Antibody substitutions against sporulation initiation phosphotransferase F

The target is sporulation initiation phosphotransferase F from Bacilli, a member of the phosphorelay that starts spore formation. Its site is a largely helical surface with adjoining loops and a strand, where hydrophobic side chains lie beside charged ones.

Target sequence: MKKILIVDDQAGIRLLLNEVFKKAGYETYLAANGLEAIRFLENIIMDCMLLDMRIPGANGIQILKHLQKLGQKMPIIMMTAYGEQDLLDQAKELGATHYFTKPFDIKELQNTVNNLLED

Starting antibody Fv: VH: QVQLVQSGAEVKKPGASVKVSCKASGYTLTDYILNWMRQAPGQGLEWMGWIFAQYNYPTYADKFQGRVTFTLDTSISTAYMELSRLRSDDTAVYYCARLDFDEDPTSDYNDIWGQGTLVTVSS VL: DVVMTQSPLSLPVTLGQPASISCRSSQSLDDYNGDPGLHWYLQKPGQSPQLLIYLVSIRASGVPDRFSGSGSGTDFTLKISRVEAEDVGVYYCMQLLQVPYTFGQGTKLEIK

This is the structural model for those sequences.
């Protein structure tokens, strides 16, 4: 079963995405802040990460830097807001490959993850 | 002051539908999940489902799938629950609630419940 | 679905005496972050439910310290150290680990 790490400080987003990806047959892990996300990344090899650009503690850029330090390679989907282009450019430099602006289309996000994790 | 105010009691016949309103004040409805529960007379609480308003994404308990619909009118900060094909065992007090799902023990954890709406289904 | 089972279902108590309510889940409520999504509600006569305890042991705002919660895994307890007249009502545990969210059957606390 493929493992997805969902990192967002909004409980509504975490719960929404948890339901979407559990129903799709994924094992889901939820982090509300950067420290929780780093703990998961240090202890579990994830198959994909959905990463909010701005979260308390370690922001999205700091998490991407930590992932590079761990030497792990996985698809990374950034969840962004309007006006975050400078951070988005940094995320691209750090290996993020897909980007969704909030509020995003749930089916489109699900399809993107399914395609990225296709066996 | 944060509150949820529900529409008044209703009496319905079997086979009809009911639409309960839940008006939010003191907070932005679209930022939170809104839950719906019910409580039959003399019985315990039952979760019916939730909707995340920002994404218009409802989740329904399997028991109510196909009979219940959650909708929103964000221009008036109001959520709706519609239950169709009513039966006598749908007689209950219906609640809307913002349940705080934040798991940080240092956060300001606040549940907000509406006052309840009695729906009576009788022939 | 996670089934929540409370005992006792009826709890007559003498004023000033302790009370204890048990809640069991059909599966572990443990979370990867360690704090189970287990909450306690009180529904006083004629009122909506109100949150007493969240995340097993944390008192909601304005809840007196005579209320305490404990437990882990499948086994949880709400304790009232000294019951007062205002504590009358029905107590529910609720799990928020997974959808559908589920409640215990309720424990009706009454003064003898």
């Amino acid at each position: 079963m493929k493992k997805i790490l969902i990192v967002d400080d909004q409980a509504g987003i975490r719960l929404l995405l948890n339901e979407v990806f559990k129903k799709a047959g994924y094992e889901t892990y939820l982090a509300a802040n950067g420290l929780e996300a780093i703990r998961f990344l240090e202890n579990i090899i994830m198959d994909c990460m959905l990463l909010d650009m701005r979260i308390p503690g370690a922001n999205g850029i700091q998490i991407l830097k930590h992932l590079q330090k761990l030497g792990q390679k996985m698809p990374i989907i950034m969840m962004t807001a309007y006006g975050e282009q400078d951070l988005l450019d940094q995320a691209k430099e750090l290996g993020a490959t897909h980007y969704f602006t909030k509020p995003f289309d749930i089916k489109e996000l699900q399809n993107t993850v399914n395609n990225l994790l296709e066996d | 002051q944060v509150q949820l105010v529900q529409s008044g009691a209703e009496v319905k016949k079997p086979g009809a539908s009911v639409k309960v309103s839940c008006k939010a004040s003191g907070y932005t409805l679209t930022d939170y999940i809104l839950n719906w529960m019910r409580q039959a007379p003399g019985q315990g609480l039952e979760w019916m489902g939730w909707i995340f308003a920002q994404y218009n994404y409802p989740t329904y308990a399997d028991k109510f799938q196909g009979r219940v619909t959650f909708t929103l009118d964000t221009s008036i900060s109001t959520a709706y629950m519609e239950l169709s094909r009513l039966r006598s065992d749908d007689t209950a007090v219906y609640y809307c609630a913002r349940l705080d799902f934040d798991e940080d023990p240092t956060s300001d954890y606040n549940d907000i419940w509406g006052q309840g709406t009695l729906v009576t289904v009788s022939s | 679905d996670v089934v929540m089972t409370q005992s006792p279902l009826s709890l007559p108590v003498t004023l000033g005496q302790p009370a204890s309510i048990s809640c069991r889940s059909s599966q572990s409520l443990d979370d990867y972050n360690g704090d189970p999504g287990l909450h306690w509600y009180l529904q006083k006569p004629g009122q909506s439910p109100q949150l007493l305890i969240y995340l097993v042991s944390i008192r909601a705002s304005g809840v007196p310290d005579r209320f305490s919660g404990s437990g882990s895994g499948t086994d949880f307890t709400l304790k009232i150290s000294r019951v007062e007249a205002e504590d009358v009502g029905v107590y529910y545990c609720m799990q928020l680990l997974q959808v559908p969210y589920t409640f215990g059957q309720g424990t009706k606390l009454e003064i003898k």

Numbering runs sequentially along each chain and follows no antibody scheme. At the start, the heavy chain covers target Gly12, Ile13, Leu15, Leu16, Val20, Pro103, Phe104 and Ile106, while the light chain meets target Glu19, Tyr29 and Phe40.

All structures and changes in binding here are computed predictions, not measurements. Each trial is made from, and compared with, the baseline, meaning the best design so far.

1. Q: Briefly, what is the predicted binding consequence of heavy-chain isoleucine 33 to serine and phenylalanine 101 to aspartate, with light-chain tyrosine 32 to valine? A: A large decline. In the baseline, heavy-chain Ile33 (CDR-H1) rests against target Gly12 and Leu15, heavy-chain Phe101 (CDR-H3) against Leu15, and light-chain Tyr32 (CDR-L1) against target Tyr29 and Phe40. The variant cannot be placed reliably. Removing so much nonpolar surface is a plausible cause, though no single substitution can be blamed. The baseline stays.

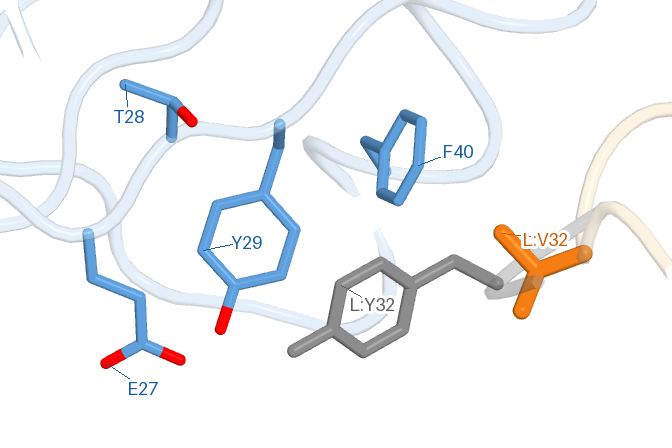
Light-chain tyrosine 32 to valine near target Tyr29 and Phe40, with the old side chain gray, the new one orange and target residues blue. Dashes in these pictures mark polar contacts in a single prediction; the description keeps to bonds found in a majority of the models.

2. Q: Is the heavy-chain tyrosine 55 to phenylalanine variant predicted to be a stronger binder? A: No, it is expected to bind about as well. Either ring at this CDR-H2 position fits against target Ile13, Leu16, Pro103, Phe104 and Ile106, suggesting that the hydroxyl adds little on this hydrophobic patch. Tyrosine is retained.

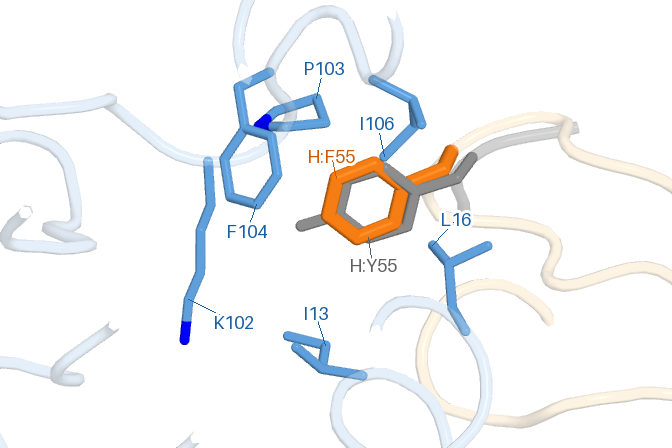
Heavy-chain tyrosine 55 to phenylalanine among target Ile13, Leu16, Pro103, Phe104 and Ile106.

3. Q: True or false: compared with the baseline, heavy-chain alanine 53 to proline changes predicted binding very little. A: False; predicted binding improves. Neither residue makes a lasting target contact, but nearby heavy-chain Trp50 gains packing against target Glu19. Proline restricts the backbone and may hold CDR-H2 in a suitable shape. This variant becomes the baseline.

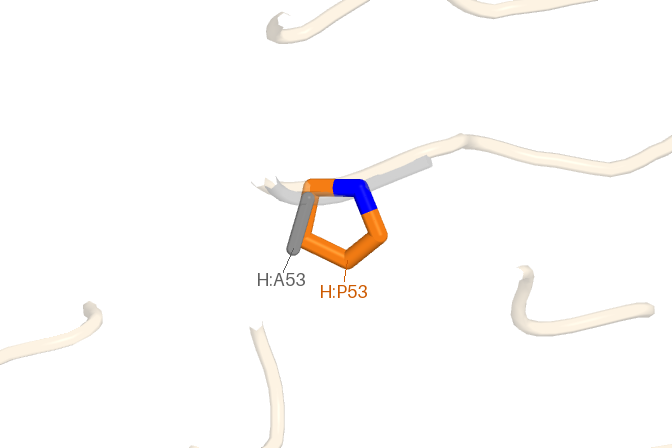
Heavy-chain alanine 53 to proline, with no target residue near enough to draw.

4. Q: Should heavy-chain glutamine 54 to alanine, with light-chain tyrosine 32 to glutamine and asparagine 33 to methionine, be considered a predicted gain-of-binding variant? A: Yes, it gains binding in the model. Light-chain Gln32 still lies against target Tyr29 and Phe40 and adds a hydrogen bond to the target Thr28 backbone. Light-chain Asn33 only grazes the target, whereas the longer, nonpolar Met33 settles against target Glu36, Arg39 and Phe40. Heavy-chain residue 54 brushes target Pro103 either way. The contacts point to CDR-L1 without isolating a cause, and all three substitutions are kept.

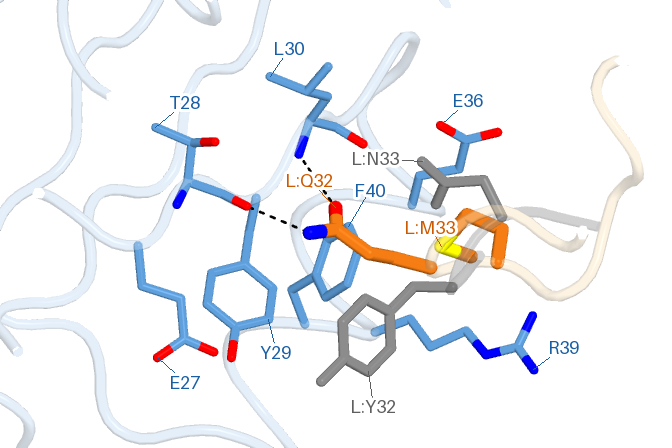
Light-chain tyrosine 32 to glutamine and asparagine 33 to methionine beside target Thr28, Tyr29, Glu36, Arg39 and Phe40.

5. Q: Say what heavy-chain leucine 34 to isoleucine and aspartate 108 to glycine, with light-chain glutamine 32 to tyrosine and methionine 33 to asparagine, do to the interaction. A: They are predicted to loosen it. The light-chain reversions give up the bond to target Thr28 and trade methionine's packing for a hydrogen bond to target Arg39. Neither substituted heavy-chain position has a steady contact. Elsewhere, heavy-chain Phe101 and Pro105 reach target Gly12 and Arg14 respectively, while heavy-chain Ile33 loses target Leu15. The losses appear to outweigh the gains, and the baseline stands.

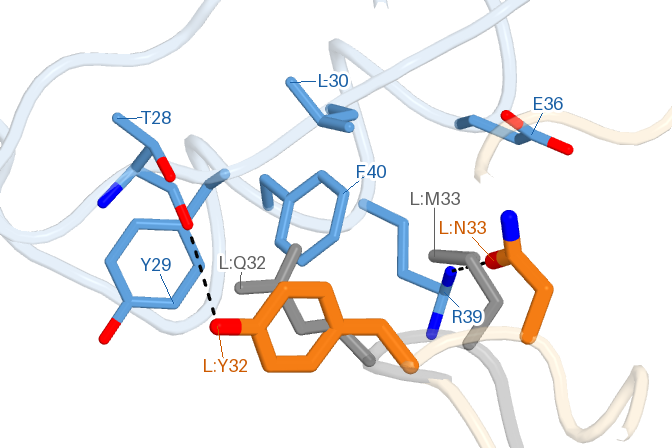
Light-chain methionine 33 to asparagine and glutamine 32 to tyrosine near target Thr28, Tyr29, Arg39 and Phe40.

6. Q: Sum up the predicted binding consequence of heavy-chain isoleucine 33 to leucine, alanine 54 to leucine and tyrosine 55 to isoleucine. A: A steep decline. No dependable binding arrangement emerges. All the new side chains are hydrophobic, so shape may be the difficulty: branched isoleucine might not cover the patch around target Ile13 and Phe104 as a flat ring does. The other substitutions, beside target Gly12 and Pro103, could also contribute. None is kept.

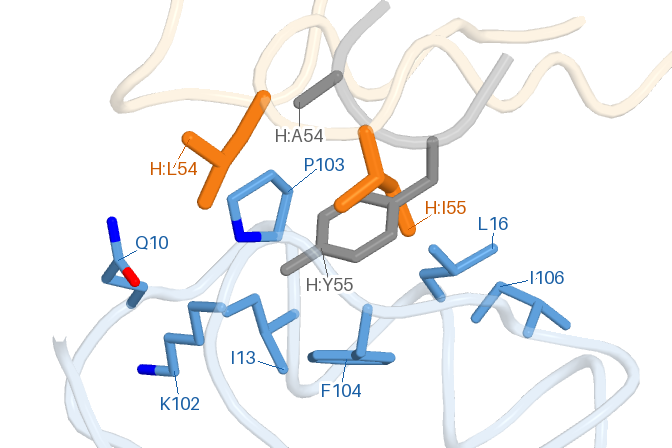
Heavy-chain tyrosine 55 to isoleucine and alanine 54 to leucine near target Ile13, Leu16, Pro103 and Phe104.

7. Q: Do heavy-chain tyrosine 55 to methionine and threonine 59 to glutamate, with light-chain glutamine 32 to asparagine, give a stronger predicted binder? A: No, it is predicted to be far weaker. Its position on the target is uncertain, so the new contacts are unknown. The aromatic ring is again missing, and glutamate puts negative charge where heavy-chain Thr59 skims target Glu19 and Lys23. Either could matter, as could the shorter light-chain amide. The baseline is unchanged.

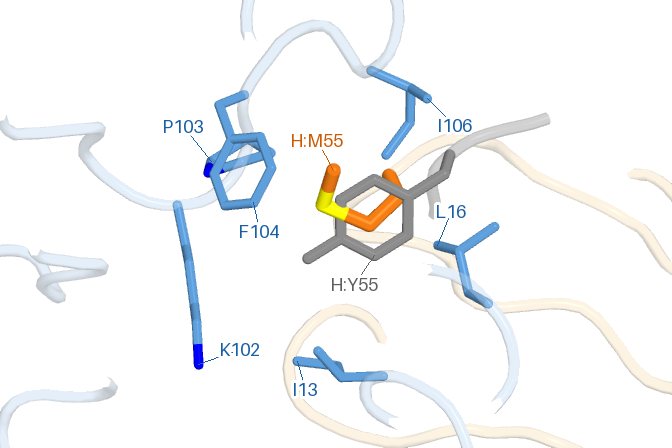
Heavy-chain tyrosine 55 to methionine beside target Ile13, Leu16, Phe104 and Ile106.

8. Q: True or false: heavy-chain threonine 106 to serine has little effect on predicted binding. A: True. Neither side chain at this CDR-H3 position steadily touches the target, which probably explains why removing a methyl group matters little. The baseline keeps threonine.

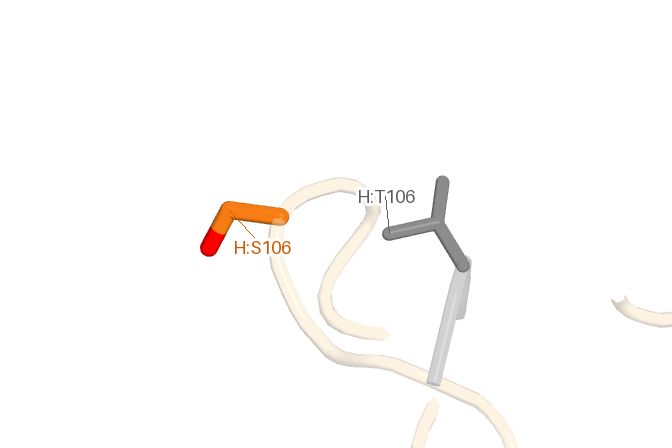
Heavy-chain threonine 106 to serine, with the old binder laid onto the new pose and no target residue close enough to show.

9. Q: Does heavy-chain phenylalanine 52 to valine, with light-chain glutamine 32 to threonine and tyrosine 101 to leucine, count as a predicted gain of binding? A: No, the computed loss is large. Heavy-chain Phe52 in CDR-H2 spans target Gly12, Ile13 and Leu16, and valine may be too small to do so. The light-chain substitutions also alter a hydrogen-bond partner of target Thr28 and a CDR-L3 residue grazing target Leu15. The variant has no trustworthy placement, the causes cannot be separated, and it is dropped.

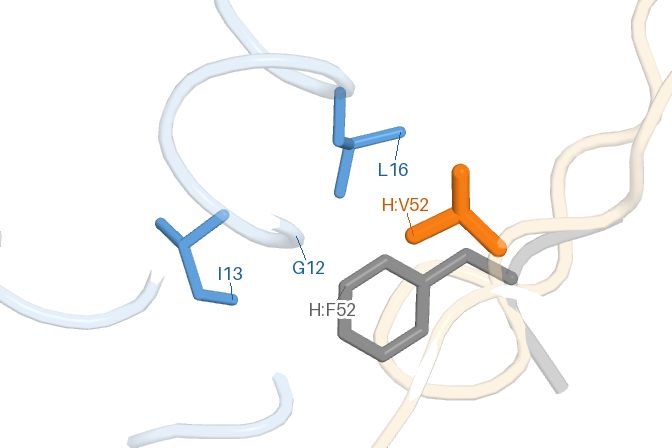
Heavy-chain phenylalanine 52 to valine, laid onto the earlier design's pose beside target Gly12, Ile13 and Leu16.

10. Q: What do heavy-chain phenylalanine 52 to valine and light-chain methionine 33 to lysine and valine 99 to arginine do to the interaction? A: They greatly loosen it in the prediction. Again the complex cannot be modelled with confidence. Besides the missing heavy-chain ring, lysine brings positive charge near target Arg39, and bulky arginine replaces a compact CDR-L3 residue resting on target Glu19. The substitution shared with trial 9 is a suspect, but neither trial isolates it. The baseline holds.

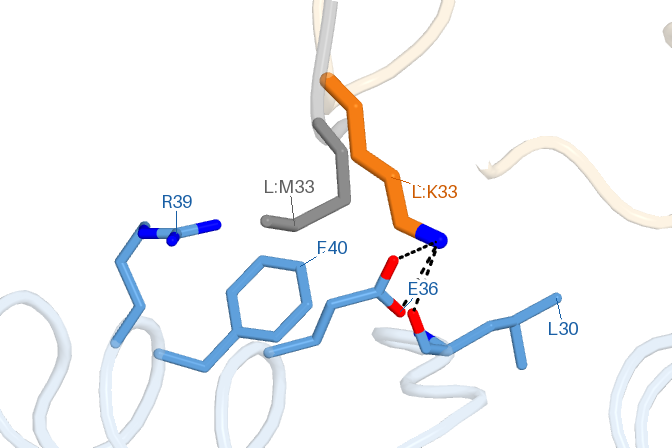
Light-chain methionine 33 to lysine near target Leu30, Glu36, Arg39 and Phe40.

11. Q: Briefly describe the predicted binding consequence of heavy-chain phenylalanine 52 to tryptophan. A: A large decline. Tryptophan still meets target Gly12 and Ile13 but loses Leu16. As this is the only substitution, aromatic character alone seems insufficient here, and the larger ring system probably fits the helix less well. Phenylalanine stays.

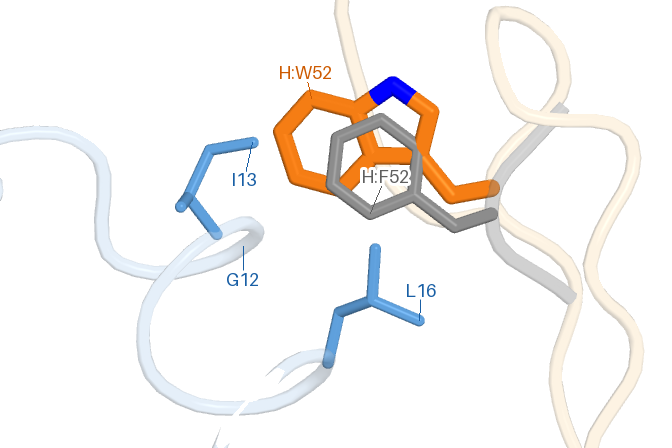
Heavy-chain phenylalanine 52 to tryptophan with target Gly12, Ile13 and Leu16.

12. Q: Is the variant with heavy-chain aspartate 102 to leucine and light-chain methionine 33 to glutamate expected to bind more strongly? A: No, it is a weaker predicted binder. Light-chain Glu33 forms a salt bridge with target Arg39 but gives up packing on target Glu36, Arg39 and Phe40. An exposed ion pair may not repay that loss, particularly near another acidic residue. Heavy-chain Leu102 also lacks aspartate's faint contact with target Ala11. Neither substitution is adopted.

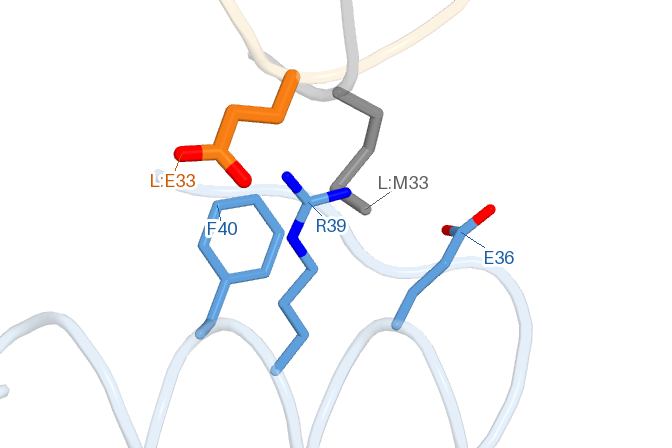
Light-chain methionine 33 to glutamate beside target Glu36, Arg39 and Phe40.

13. Q: True or false: heavy-chain isoleucine 33 to alanine and aspartate 108 to isoleucine, with light-chain glutamine 32 to asparagine, change predicted binding very little. A: False; predicted binding deteriorates. Heavy-chain Ala33 loses target Gly12 and Leu15, and heavy-chain residue 108 remains out of steady contact. Light-chain Asn32 keeps target Thr28 and Tyr29 but loses Phe40. Light-chain Asn32 and Gly34 gain backbone hydrogen bonds with target Leu30, light-chain Met33 leans on that leucine, and the light-chain Leu97 backbone bonds to target Asn18. The lost packing may outweigh these additions. The baseline remains.

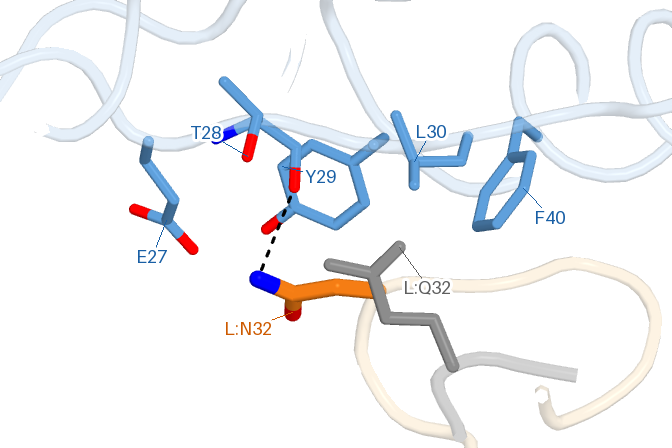
Light-chain glutamine 32 to asparagine near target Thr28, Tyr29, Leu30 and Phe40.

14. Q: Should heavy-chain glutamate 103 to glutamine, proline 105 to glycine and threonine 106 to serine be considered a predicted gain-of-binding variant? A: Yes, computed binding improves. Of these CDR-H3 residues, only Gln103 comes into contact, brushing target Ala32, Asn33 and Glu36. Light-chain Gln32 and Gly34 gain backbone hydrogen bonds with target Leu30, which light-chain Met33 now also touches. Removing charge near target Glu36 and freeing the loop with glycine may let the antibody settle differently. Serine alone is neutral in trial 8, so it probably contributes least. All three enter the baseline.

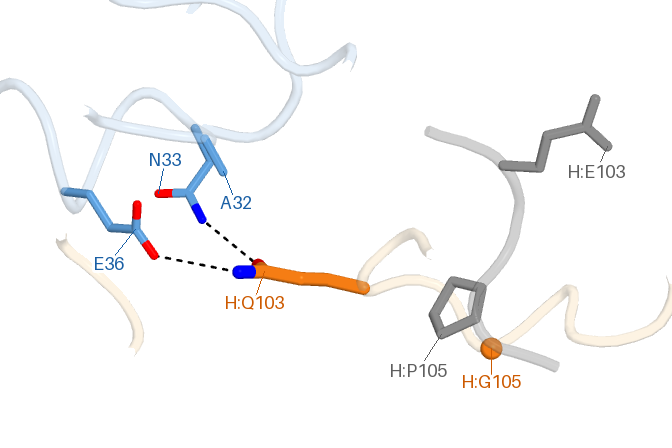
Heavy-chain glutamate 103 to glutamine and proline 105 to glycine near target Ala32, Asn33 and Glu36, with the old binder laid onto the new pose.

15. Q: Say what light-chain glutamine 32 to tyrosine does to the interaction. A: It loosens the modelled interaction. Tyrosine extends the packing from target Tyr29 to Phe40 and Ile44, but light-chain residues 32 and 34 lose their backbone bonds with target Leu30. Light-chain Met33 shifts from target Leu30 to Glu36 and Phe40, and light-chain Leu97 loses its bond to target Asn18. The bulky ring seems to keep CDR-L1 from lying along the target strand. Glutamine is retained.

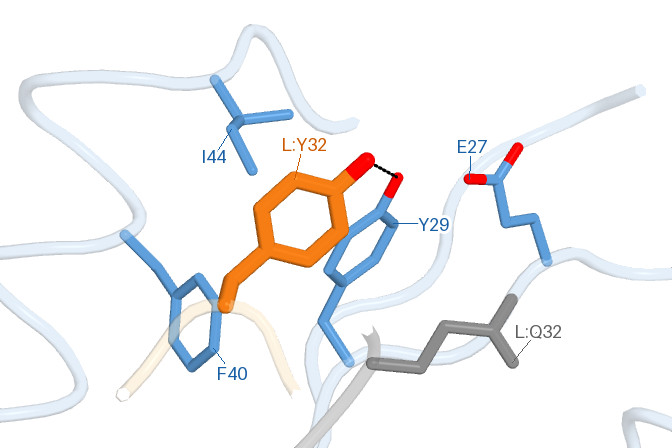
Light-chain glutamine 32 to tyrosine near target Tyr29, Phe40 and Ile44, with the old binder laid onto the new pose.

16. Q: Sum up the predicted binding consequence of heavy-chain threonine 59 to serine and serine 107 to asparagine, with light-chain glycine 34 to phenylalanine and aspartate 35 to methionine. A: An improvement. Light-chain Phe34 exchanges glycine's backbone bond with target Leu30 for packing on target Glu36, Arg39 and Phe40, and light-chain Met35 removes a negative charge beside that glutamate. Heavy-chain Ser59 hydrogen-bonds to target Glu19 where threonine only packs, while heavy-chain residue 107 has no steady contact. Light-chain Gln32 leaves target Tyr29 and gains hydrogen bonds to target Lys22 and Thr28. Added packing and reduced repulsion plausibly both help, and all four substitutions carry forward.

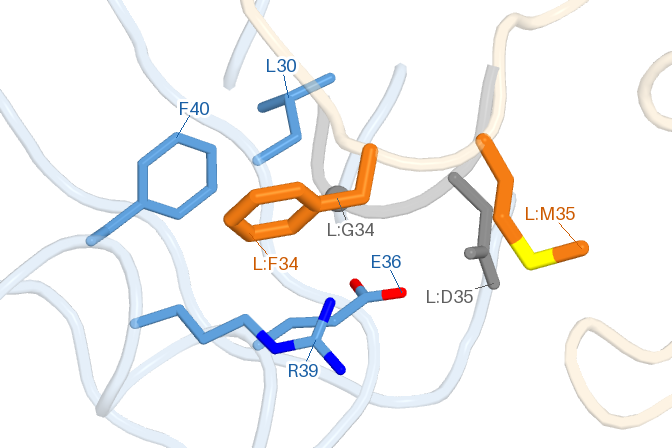
Light-chain glycine 34 to phenylalanine and aspartate 35 to methionine beside target Leu30, Glu36, Arg39 and Phe40.

17. Q: Do heavy-chain isoleucine 33 to threonine and tryptophan 50 to glycine give a stronger predicted binder? A: Yes, it is predicted to be stronger. Threonine preserves the contact with target Gly12, while glycine gives up tryptophan's packing on target Leu16 and Glu19. The heavy-chain Asp31 backbone and heavy-chain Asp100 gain hydrogen bonds to target Gln10, and heavy-chain Ala54 now rests on target Pro103. Less bulk may let the heavy chain seat closer to these loops, although neither substitution is tested alone. Both are kept.

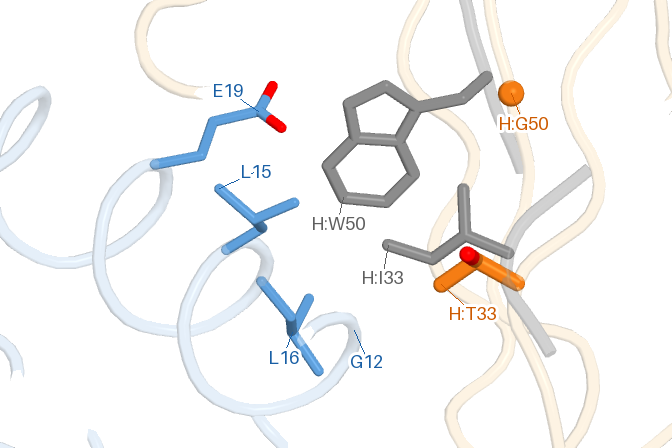
Heavy-chain isoleucine 33 to threonine and tryptophan 50 to glycine near target Gly12, Leu15, Leu16 and Glu19.

The best design overall combines the substitutions of trials 3, 4, 14, 16 and 17. It is predicted to bind far better than the starting antibody, and its interface is modelled with confidence.

Final sequence: VH: QVQLVQSGAEVKKPGASVKVSCKASGYTLTDYTLNWMRQAPGQGLEWMGGIFPAYNYPSYADKFQGRVTFTLDTSISTAYMELSRLRSDDTAVYYCARLDFDQDGSNDYNDIWGQGTLVTVSS VL: DVVMTQSPLSLPVTLGQPASISCRSSQSLDDQMFMPGLHWYLQKPGQSPQLLIYLVSIRASGVPDRFSGSGSGTDFTLKISRVEAEDVGVYYCMQLLQVPYTFGQGTKLEIK

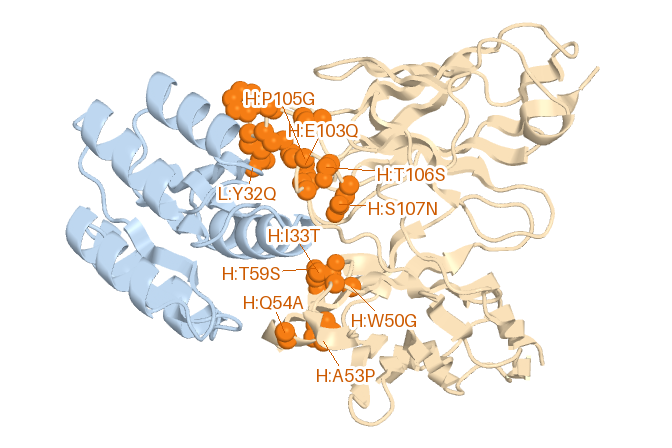
The whole final complex, with the target pale blue, the antibody pale orange and side chains that differ from the start as orange spheres.

The predictions favor aromatic CDR-H2 side chains on the hydrophobic surface around target Ile13, Leu16, Phe104 and Ile106: phenylalanine at heavy-chain 52 and tyrosine or phenylalanine at 55, alongside the unvaried heavy-chain Tyr57. Proline is favored at heavy-chain 53. Isoleucine or threonine at heavy-chain 33 keeps contact with target Gly12, with threonine favored in combination with glycine at heavy-chain 50.

Around this core, they favor glutamine at light-chain 32 to hydrogen-bond along target Thr28 to Leu30, and nonpolar light-chain Met33 and Phe34 to cover target Leu30 and the helix bearing Phe40. Polar heavy-chain Ser59 and Asp100 bond to target Glu19 and Gln10 respectively. Uncharged residues at heavy-chain 103 and light-chain 35 appear to suit the neighborhood of target Glu36.

The predictions most clearly disfavor tryptophan at heavy-chain 52 and tyrosine at light-chain 32. On the weaker evidence of combined substitutions, they also argue against removing the rings at heavy-chain 52 or 55, shrinking heavy-chain 33 to alanine or serine, and placing either charge at light-chain 33.